Biochemist: An arginine juts from an alanine-rich helix on our target, a GntR family transcriptional regulator from Streptomyces. The binder is an antibody Fv, numbered sequentially along each chain.

Target: MPDRDLPPYRRIADDLRAAIATAKLAPGEKLKSENELKDLYGTTRVTVRKALALLKADGLLISEQGRGVFVRQ

Starting design: VH: EVQLQQSGAELVKPGASVKISCKASGYTDTDVSINWVKQSRGKSLEWIGYINPGKGYTNYNQRFKGKATLTVDKSSSTAYIQLNSLTSEDSAVYYCARVYYDYGILEEYWGQGTSVTVSS VL: DIVMTQTTSSLSASLGDRVTISCRASQDIYYLLNWYQQKPDGTVKLLLYYASDLQSGVPSRFSGSGSGTDYSLTISNLEPEDIATYYCQQYRSLTRTFGGGTKLEIK

A model of the two together, with the target as the first chain:
């Protein structure tokens, strides 16, 4: 079965993990804003926040207050 | 289909350095990484690192820090790996691979490999 | 580093058979796993990424499955061109690691 039965926030998190792992998103790079990601993935800000929270918990992203969300160095 | 062409086999003495080239052909490259992989005779593949030419950064497997240096010449679409202070344990086939990722779609194509033999 | 284990180092099968090659990760890799084919002449090709997605041009007789730490490559209806060594590789971490490989022989 080619499709995974995953909630939308997990699919977004997996896509961002792949983007980091393949160097499409570089260490230290600033991610698009929550609103930009919402529009890019065709979803809600809540769903984007859940995906980003998962990646922060895994140590792949870091929030810097007033500056945005970044790929951890 | 994208083809990567690597430079020819190298026979070198211990302590020397070698530089292997990897030239892409085919698709226009905008935002990809060039990965390097080592395979010693009869053994598995070992990831050395990658370089992202568009963003100008590298990421190395810790085991290869100090051994390998990855560079790219964007004008010729050619990536390089330089291997320093060669020993017999560096004898292997070295592959380059071009990796492109775009929103759930991954494209990856490998060069033909370059044999490096280090002999005293 | 995430350790990738392919317990079976060598397999023999007949043309037309269905074979399954296993791969286990030392920790959860979230489907971020590639399968590679290395022909006897050394040529390496990506077959599958994200555990089960086919790269363009790869025959549909190749399929992938698994989750968490346990993943498999299945080759149905074996053909002579499938003589190769098959490697899994995780890309969940920034340091990519490969399994030890499984050599497939046609008897």
């Amino acid at each position: 079965m080619p499709d995974r039965d995953l909630p939308p926030y997990r699919r977004i998190a997996d896509d961002l993990r792949a983007a980091i792992a393949t160097a499409k998103l570089a260490p230290g790079e600033k991610l698009k804003s929550e609103n930009e990601l919402k529009d890019l993935y065709g979803t809600t800000r809540v769903t984007v926040r859940k995906a980003l929270a998962l990646l922060k918990a895994d140590g792949l992203l870091i929030s810097e207050q007033g500056r945005g969300v970044f790929v951890r160095q | 289909e994208v083809q990567l062409q690597q430079s020819g086999a190298e026979l070198v003495k211990p302590g020397a350095s070698v530089k292997i080239s990897c030239k892409a052909s085919g698709y226009t490259d905008t935002d990809v990484s060039i990965n390097w992989v080592k395979q010693s005779r009869g053994k598995s593949l070992e990831w050395i690192g990658y370089i992202n030419p568009g963003k100008g950064y590298t990421n190395y497997n810790q085991r290869f820090k100090g051994k390998a240096t990855l560079t790219v010449d964007k004008s010729s679409s050619t990536a390089y790996i330089q291997l320093n202070s060669l020993t017999s344990e560096d004898s292997a086939v070295y592959y380059c691979a071009r990796v492109y990722y775009d929103y759930g779609i991954l494209e990856e194509y490998w060069g033909q490999g370059t044999s490096v033999t280090v002999s005293s | 580093d995430i350790v990738m284990t392919q317990t079976t180092s060598s397999l023999s099968a007949s043309l037309g058979d269905r074979v399954t090659i296993s791969c286990r990760a030392s920790q959860d890799i979230y489907y971020l796993l590639n399968w590679y084919q290395q022909k006897p002449d050394g040529t390496v090709k990506l077959l599958l990424y994200y555990a089960s997605d086919l790269q363009s041009g790869v025959p549909s007789r190749f399929s992938g499955s698994g989750s968490g730490t346990d993943y498999s490559l299945t080759i149905s209806n074996l053909e002579p061109e499938d003589i190769a060594t098959y490697y899994c590789q995780q890309y969940r971490s920034l340091t990519r690691t490969f399994g030890g490989g499984t050599k497939l022989e046609i008897k």

Structural biologist: Every structure and outcome here is a prediction; nothing is measured.

Biochemist: Is it correct to say that light-chain L32H outperforms the starting design?

Structural biologist: Correct, it is predicted to bind better, and it carries forward. In CDR-L1, leucine rests against target Arg17 and Ala18, whereas histidine meets Asp14 and Arg17. A polar ring may suit that charged pair better. Target Arg17 also trades its contact with light-chain Tyr30 for packing and a backbone hydrogen bond from light-chain Arg92.

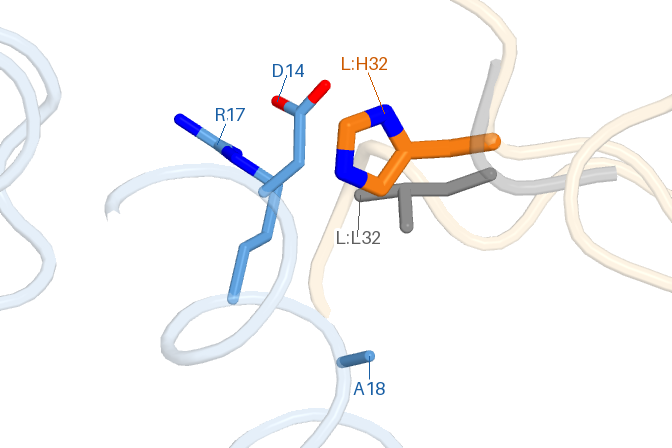
Light-chain L32H, with the old side chain gray, the new one orange, and target Asp14, Arg17 and Ala18 blue. Each close-up shows one of several predicted models, with close polar atoms joined by dashes; the text follows the consensus of the predictions, so the two can differ.

Biochemist: True or false: heavy-chain Y103D with light-chain D53W would favor binding, relative to the best design so far.

Structural biologist: False; predicted binding is far worse. In CDR-H3, aspartate gives up the tyrosine's contact with target Leu40, and the neighboring heavy-chain Gly104 loses its backbone hydrogen bond to target Asp15. In CDR-L2, tryptophan lies against target Met1 and Arg4 but cannot replace the salt bridge to Arg4. Either mutation could contribute.

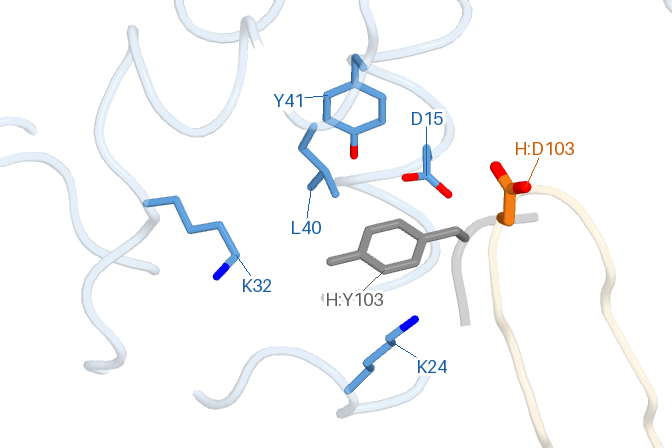
Heavy-chain Y103D, with target Asp15, Lys24, Leu40 and Tyr41.

Biochemist: What is the net effect of light-chain Y30S and R92Y together?

Structural biologist: A large predicted gain, and both carry forward. Light-chain Tyr30 only grazes target Arg10 and Asp14, while the small serine hydrogen bonds to both. In CDR-L3, light-chain Arg92 forms a salt bridge with target Asp58 but puts positive charge beside target Arg17. Tyrosine gives up the bridge, keeps the packing and backbone bond to Arg17, and adds another hydrogen bond to it. Relieved repulsion and new bonds may both help.

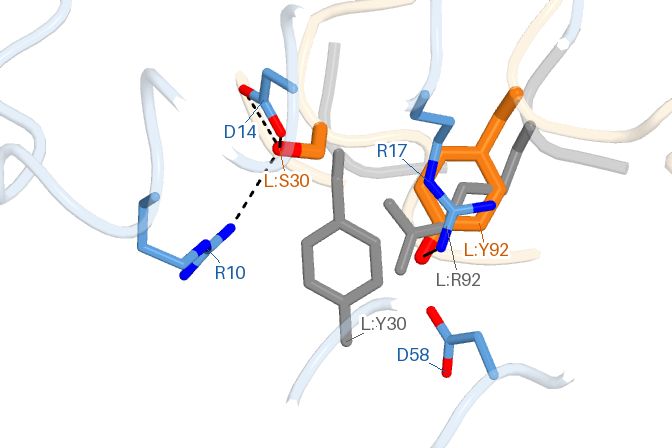
Light-chain R92Y and Y30S, with target Arg10, Asp14, Arg17 and Asp58.

Biochemist: True or false: heavy-chain S33P with Y50W would cost some binding.

Structural biologist: True, the model has it losing binding. In CDR-H1, serine hydrogen bonds to the backbone of target Thr22; proline has no hydroxyl and just touches Ala23. In CDR-H2, tryptophan sits against target Ala23 as tyrosine does. The missing bond is a plausible cause, though the pair doesn't isolate it.

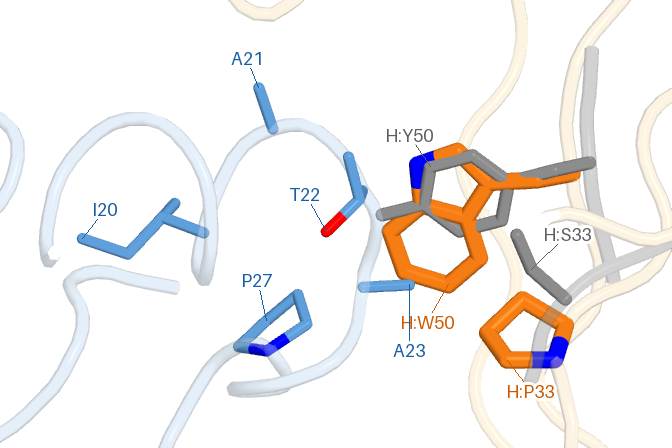
Heavy-chain Y50W and S33P, with target Ala21, Thr22, Ala23 and Pro27.

Biochemist: Is heavy-chain N52I with light-chain H32Q bad news for binding?

Structural biologist: Yes, predicted binding suffers badly. Isoleucine exchanges the asparagine's hydrogen bond to the target Ala23 backbone for nonpolar contact with Ala23 and Ala26. In the best design so far, light-chain His32 bonds to the target Asp14 backbone and fits against Asp14, Arg17 and Ala18. Glutamine keeps only the Arg17 contact, perhaps because a flexible chain fills that space less well than a ring.

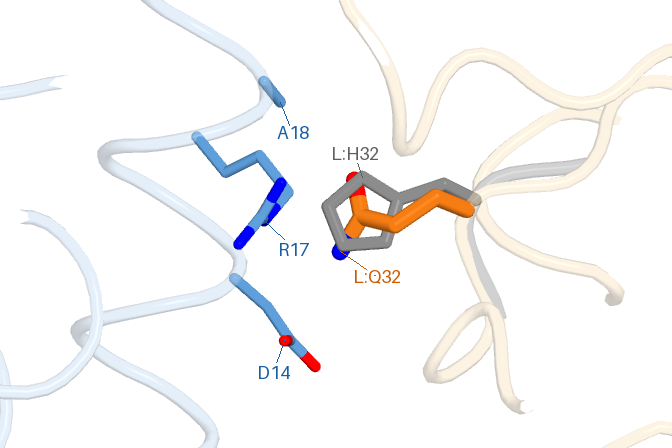
Light-chain H32Q, with target Asp14, Arg17 and Ala18.

Biochemist: Does heavy-chain K55R with light-chain S52N outperform the best design so far?

Structural biologist: No, predicted performance is on par, so neither is kept. Arginine preserves the lysine's salt bridge to target Glu29 but not its bond to the Lys24 backbone. Serine touches target Pro2 and hydrogen bonds to Arg4, whereas asparagine merely brushes Arg4. Those two hydrogen bonds seem dispensable, although a new contact between heavy-chain Tyr101 and target Lys24 may compensate.

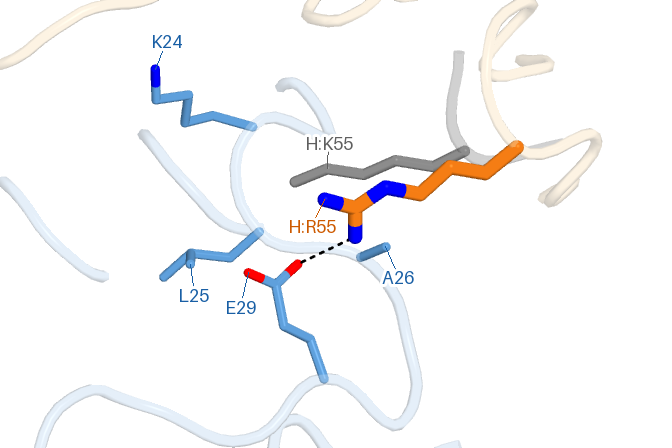
Heavy-chain K55R, with target Lys24, Ala26 and Glu29.

Biochemist: True or false: heavy-chain Y50S would favor binding.

Structural biologist: False; computed binding is about the same, and tyrosine stays. Serine loses the ring's contact with target Ala23, and light-chain Leu94 leaves target Leu60. Meanwhile, heavy-chain Lys55 reaches target Ala26, and heavy-chain Tyr103 reaches target Lys24 and Tyr41. A large ring appears unnecessary here.

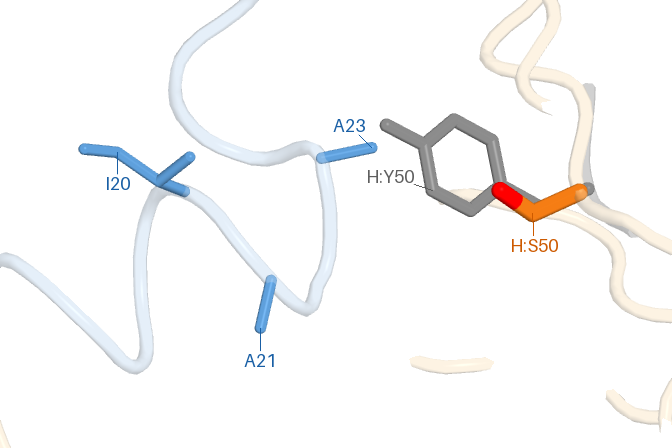
Heavy-chain Y50S, with target Ile20, Ala21 and Ala23.

Biochemist: What is the net effect of heavy-chain D31G plus D102G?

Structural biologist: A net loss in predicted binding. These aspartates, in CDR-H1 and CDR-H3, both form salt bridges with target Lys24. Glycines offer no charge and may also loosen the loops. Heavy-chain Tyr103 gains contact with that lysine, but packing is apparently a poor substitute for charge pairing.

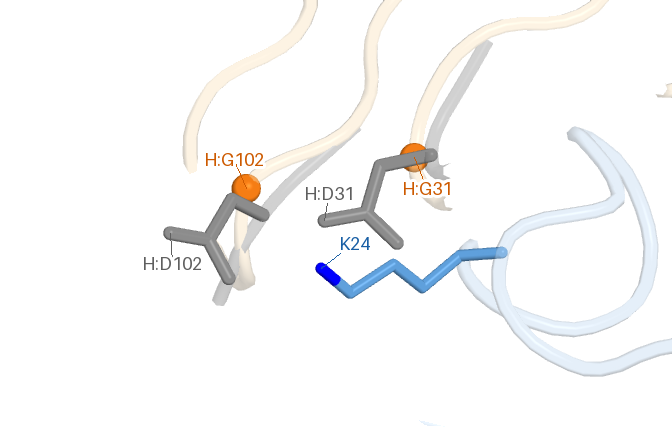
Heavy-chain D102G and D31G, with target Lys24.

Biochemist: True or false: heavy-chain Y101R with light-chain Y31F would cost some binding.

Structural biologist: True, and the predicted loss is large. Heavy-chain Tyr101 hydrogen bonds to target Asp15 and covers Asp15, Ala18, Ala19 and Thr22. Arginine makes a salt bridge to Asp15 and still touches the other three, while phenylalanine retains the contacts of light-chain Tyr31 with target Arg4 and Leu6. Elsewhere, light-chain Tyr92 loses its backbone bond to target Arg17, and light-chain Leu94 leaves target Leu60. The contacts don't fully explain such a drop; perhaps a charge sits poorly over alanines.

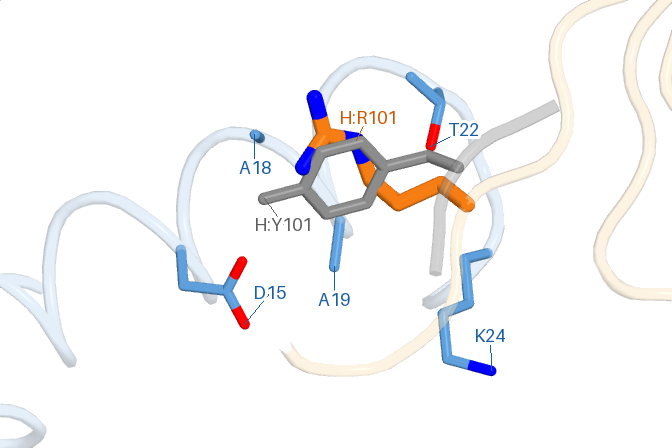
Heavy-chain Y101R, with target Asp15, Ala18, Ala19 and Thr22.

Biochemist: Is heavy-chain D31V with light-chain Y50I bad news?

Structural biologist: Yes, expected binding falls sharply. The model cannot place this design reliably, so its contacts are unknown. Valine cannot reproduce the aspartate's salt bridge to target Lys24. Isoleucine lacks the ring that light-chain Tyr50 lays against target Arg4 and Asp14, and the hydroxyl that bonds to Asp14. Either loss could matter.

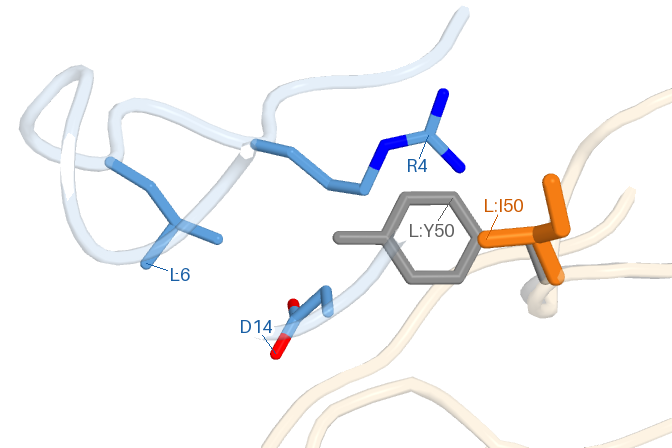
Light-chain Y50I laid onto the earlier design's pose, with target Arg4, Leu6 and Asp14.

Biochemist: Is it correct that heavy-chain S33I with light-chain S52Q outperforms the best design so far?

Structural biologist: No, it is predicted to underperform. Isoleucine touches target Thr22 and glutamine touches target Arg4, but each loses the serine's hydrogen bond to that residue. This is a second weaker design without the heavy-chain Ser33 hydroxyl, which suggests that its bond matters.

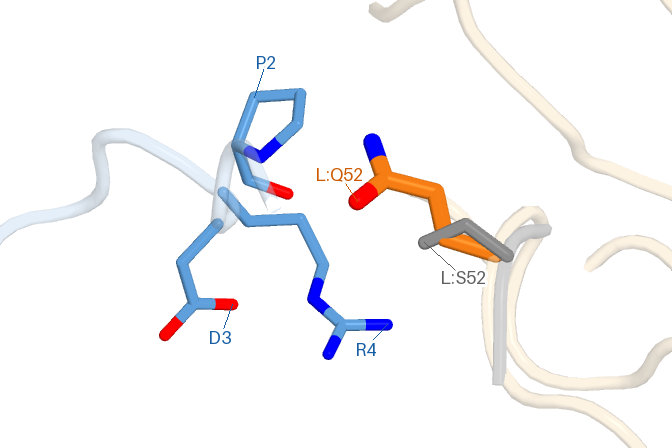
Light-chain S52Q, with target Pro2, Asp3 and Arg4.

Biochemist: True or false: heavy-chain Y101G with Y103R would favor binding.

Structural biologist: False; the prediction strongly disfavors it. No trustworthy arrangement emerges, so I can only reason from the old contacts. Glycine removes the ring spanning the target helix from Asp15 to Thr22, and arginine puts a charge where tyrosine meets target Leu40. Together they probably strip CDR-H3 of much of its packing surface.

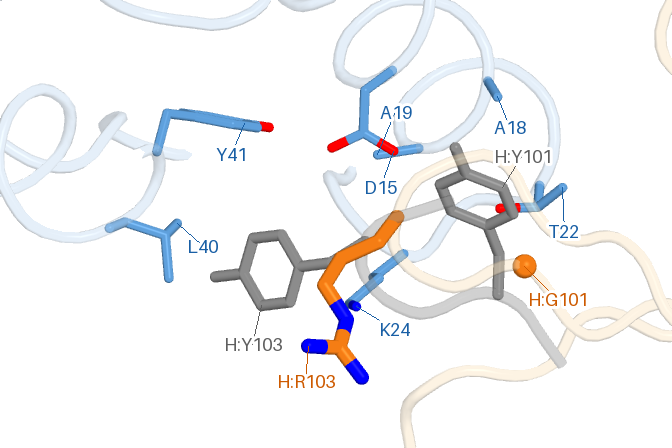
Heavy-chain Y101G and Y103R, with target Asp15, Ala18, Ala19, Thr22 and Leu40.

Biochemist: What is the net effect of heavy-chain N52H with light-chain S52L?

Structural biologist: A net gain in predicted binding, and both carry forward. Histidine rests on target Ala23 instead of bonding to its backbone. Leucine trades the serine's contact with target Pro2 and bond to Arg4 for packing along Asp3 and Arg4. Heavy-chain Tyr101 also picks up target Lys24. A closer fit may outweigh two lost hydrogen bonds, but neither mutation can take sole credit.

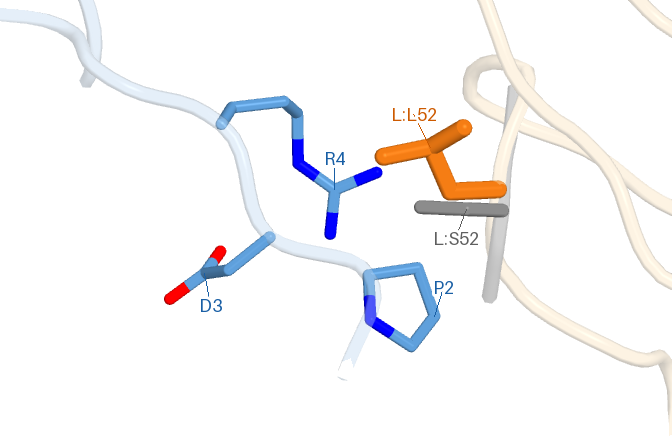
Light-chain S52L, with target Pro2, Asp3 and Arg4.

Biochemist: True or false: light-chain Y50F with Y92H would cost some binding.

Structural biologist: True, a great deal in the prediction. Phenylalanine keeps the packing on target Arg4 and Asp14 but loses the hydrogen bond to Asp14. Histidine holds target Arg17 but lacks the bond that light-chain Tyr92 now makes to target Asp58. Light-chain Ser30 and heavy-chain Gly104 also lose their bonds to target Asp14 and Asp15, respectively, while light-chain His32 gains bonds to target Asp14 and Arg17. The hydroxyls may support a wider polar network.

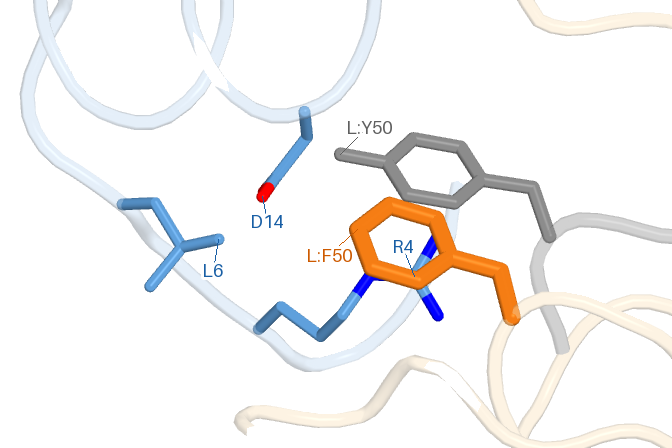
Light-chain Y50F, with target Arg4, Leu6 and Asp14.

Biochemist: Is heavy-chain Y103D with light-chain R96Q bad news?

Structural biologist: No, the prediction is neutral, and neither is kept. Glutamine bonds to the target Ala21 backbone just as arginine does. Aspartate abandons target Leu40 and Tyr41, and heavy-chain Gly104 again loses its bond to target Asp15. This tolerance points toward light-chain D53W as the problem in the earlier pairing, although the surrounding sequence differs.

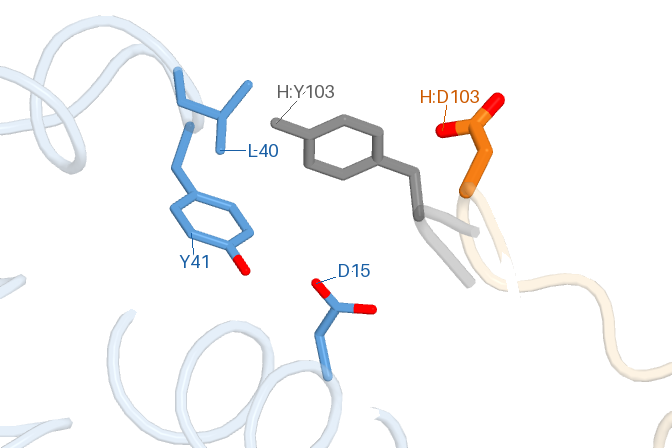
Heavy-chain Y103D, with target Asp15, Leu40 and Tyr41.

Biochemist: Does heavy-chain Y50F with light-chain Y50W outperform the best design so far?

Structural biologist: No, it underperforms in the model. Phenylalanine preserves the contact with target Ala23. Tryptophan spreads over target Pro2, Asp14, Asp15 and Ala18, but loses the tyrosine's packing on Arg4 and hydrogen bond to Asp14. Light-chain Tyr92 also loses its bond to target Asp58. Extra bulk seemingly cannot replace those specific interactions.

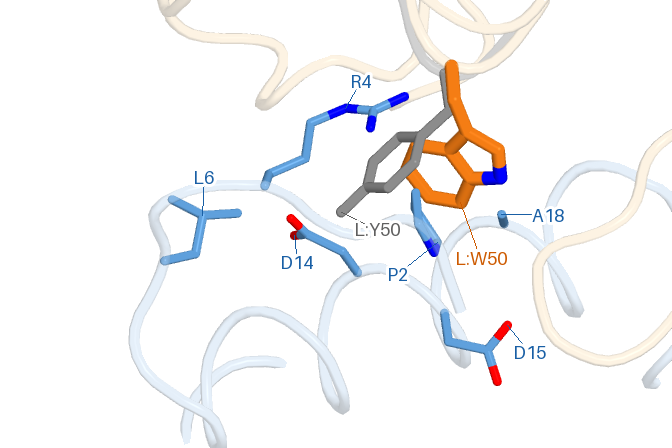
Light-chain Y50W, with target Pro2, Arg4, Asp14, Asp15 and Ala18.

Biochemist: Which design is best overall?

Structural biologist: The one with heavy-chain N52H and light-chain Y30S, L32H, S52L and R92Y. It is predicted to bind far better than the start, with a confidently modelled interface.

Its sequence: VH: EVQLQQSGAELVKPGASVKISCKASGYTDTDVSINWVKQSRGKSLEWIGYIHPGKGYTNYNQRFKGKATLTVDKSSSTAYIQLNSLTSEDSAVYYCARVYYDYGILEEYWGQGTSVTVSS VL: DIVMTQTTSSLSASLGDRVTISCRASQDISYHLNWYQQKPDGTVKLLLYYALDLQSGVPSRFSGSGSGTDYSLTISNLEPEDIATYYCQQYYSLTRTFGGGTKLEIK

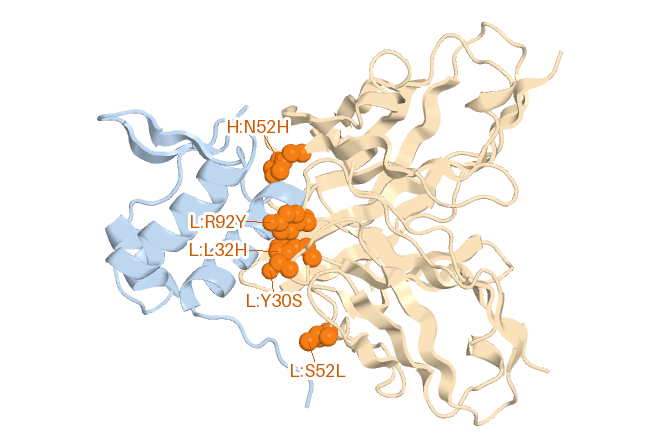
The whole final complex, with the target pale blue, the binder pale orange, and side chains that differ from the start as orange spheres.

Biochemist: So what does this target want from a binder?

Structural biologist: Around target Arg10, Asp14 and Arg17, the predictions favor polar, largely uncharged partners: light-chain Ser30, His32, Tyr50 and Tyr92. They favor the aromatic heavy-chain Tyr101 across the helix's alanines, and the small hydroxyl of heavy-chain Ser33 at the target Thr22 backbone. Acids suit the flanking positive charges, with heavy-chain Asp31 and Asp102 at target Lys24 and light-chain Asp53 at target Arg4. Heavy-chain His52 and light-chain Leu52 are favored together for packing, while heavy-chain positions 50, 55 and 103 and light-chain position 96 tolerate some change.

Most mutations come in pairs, so individual roles remain inferences. Still, the predictions argue against placing positive charge beside target Arg17 or over the alanines, removing those acids, or replacing heavy-chain Tyr101 or light-chain Tyr50, the latter even with another aromatic ring.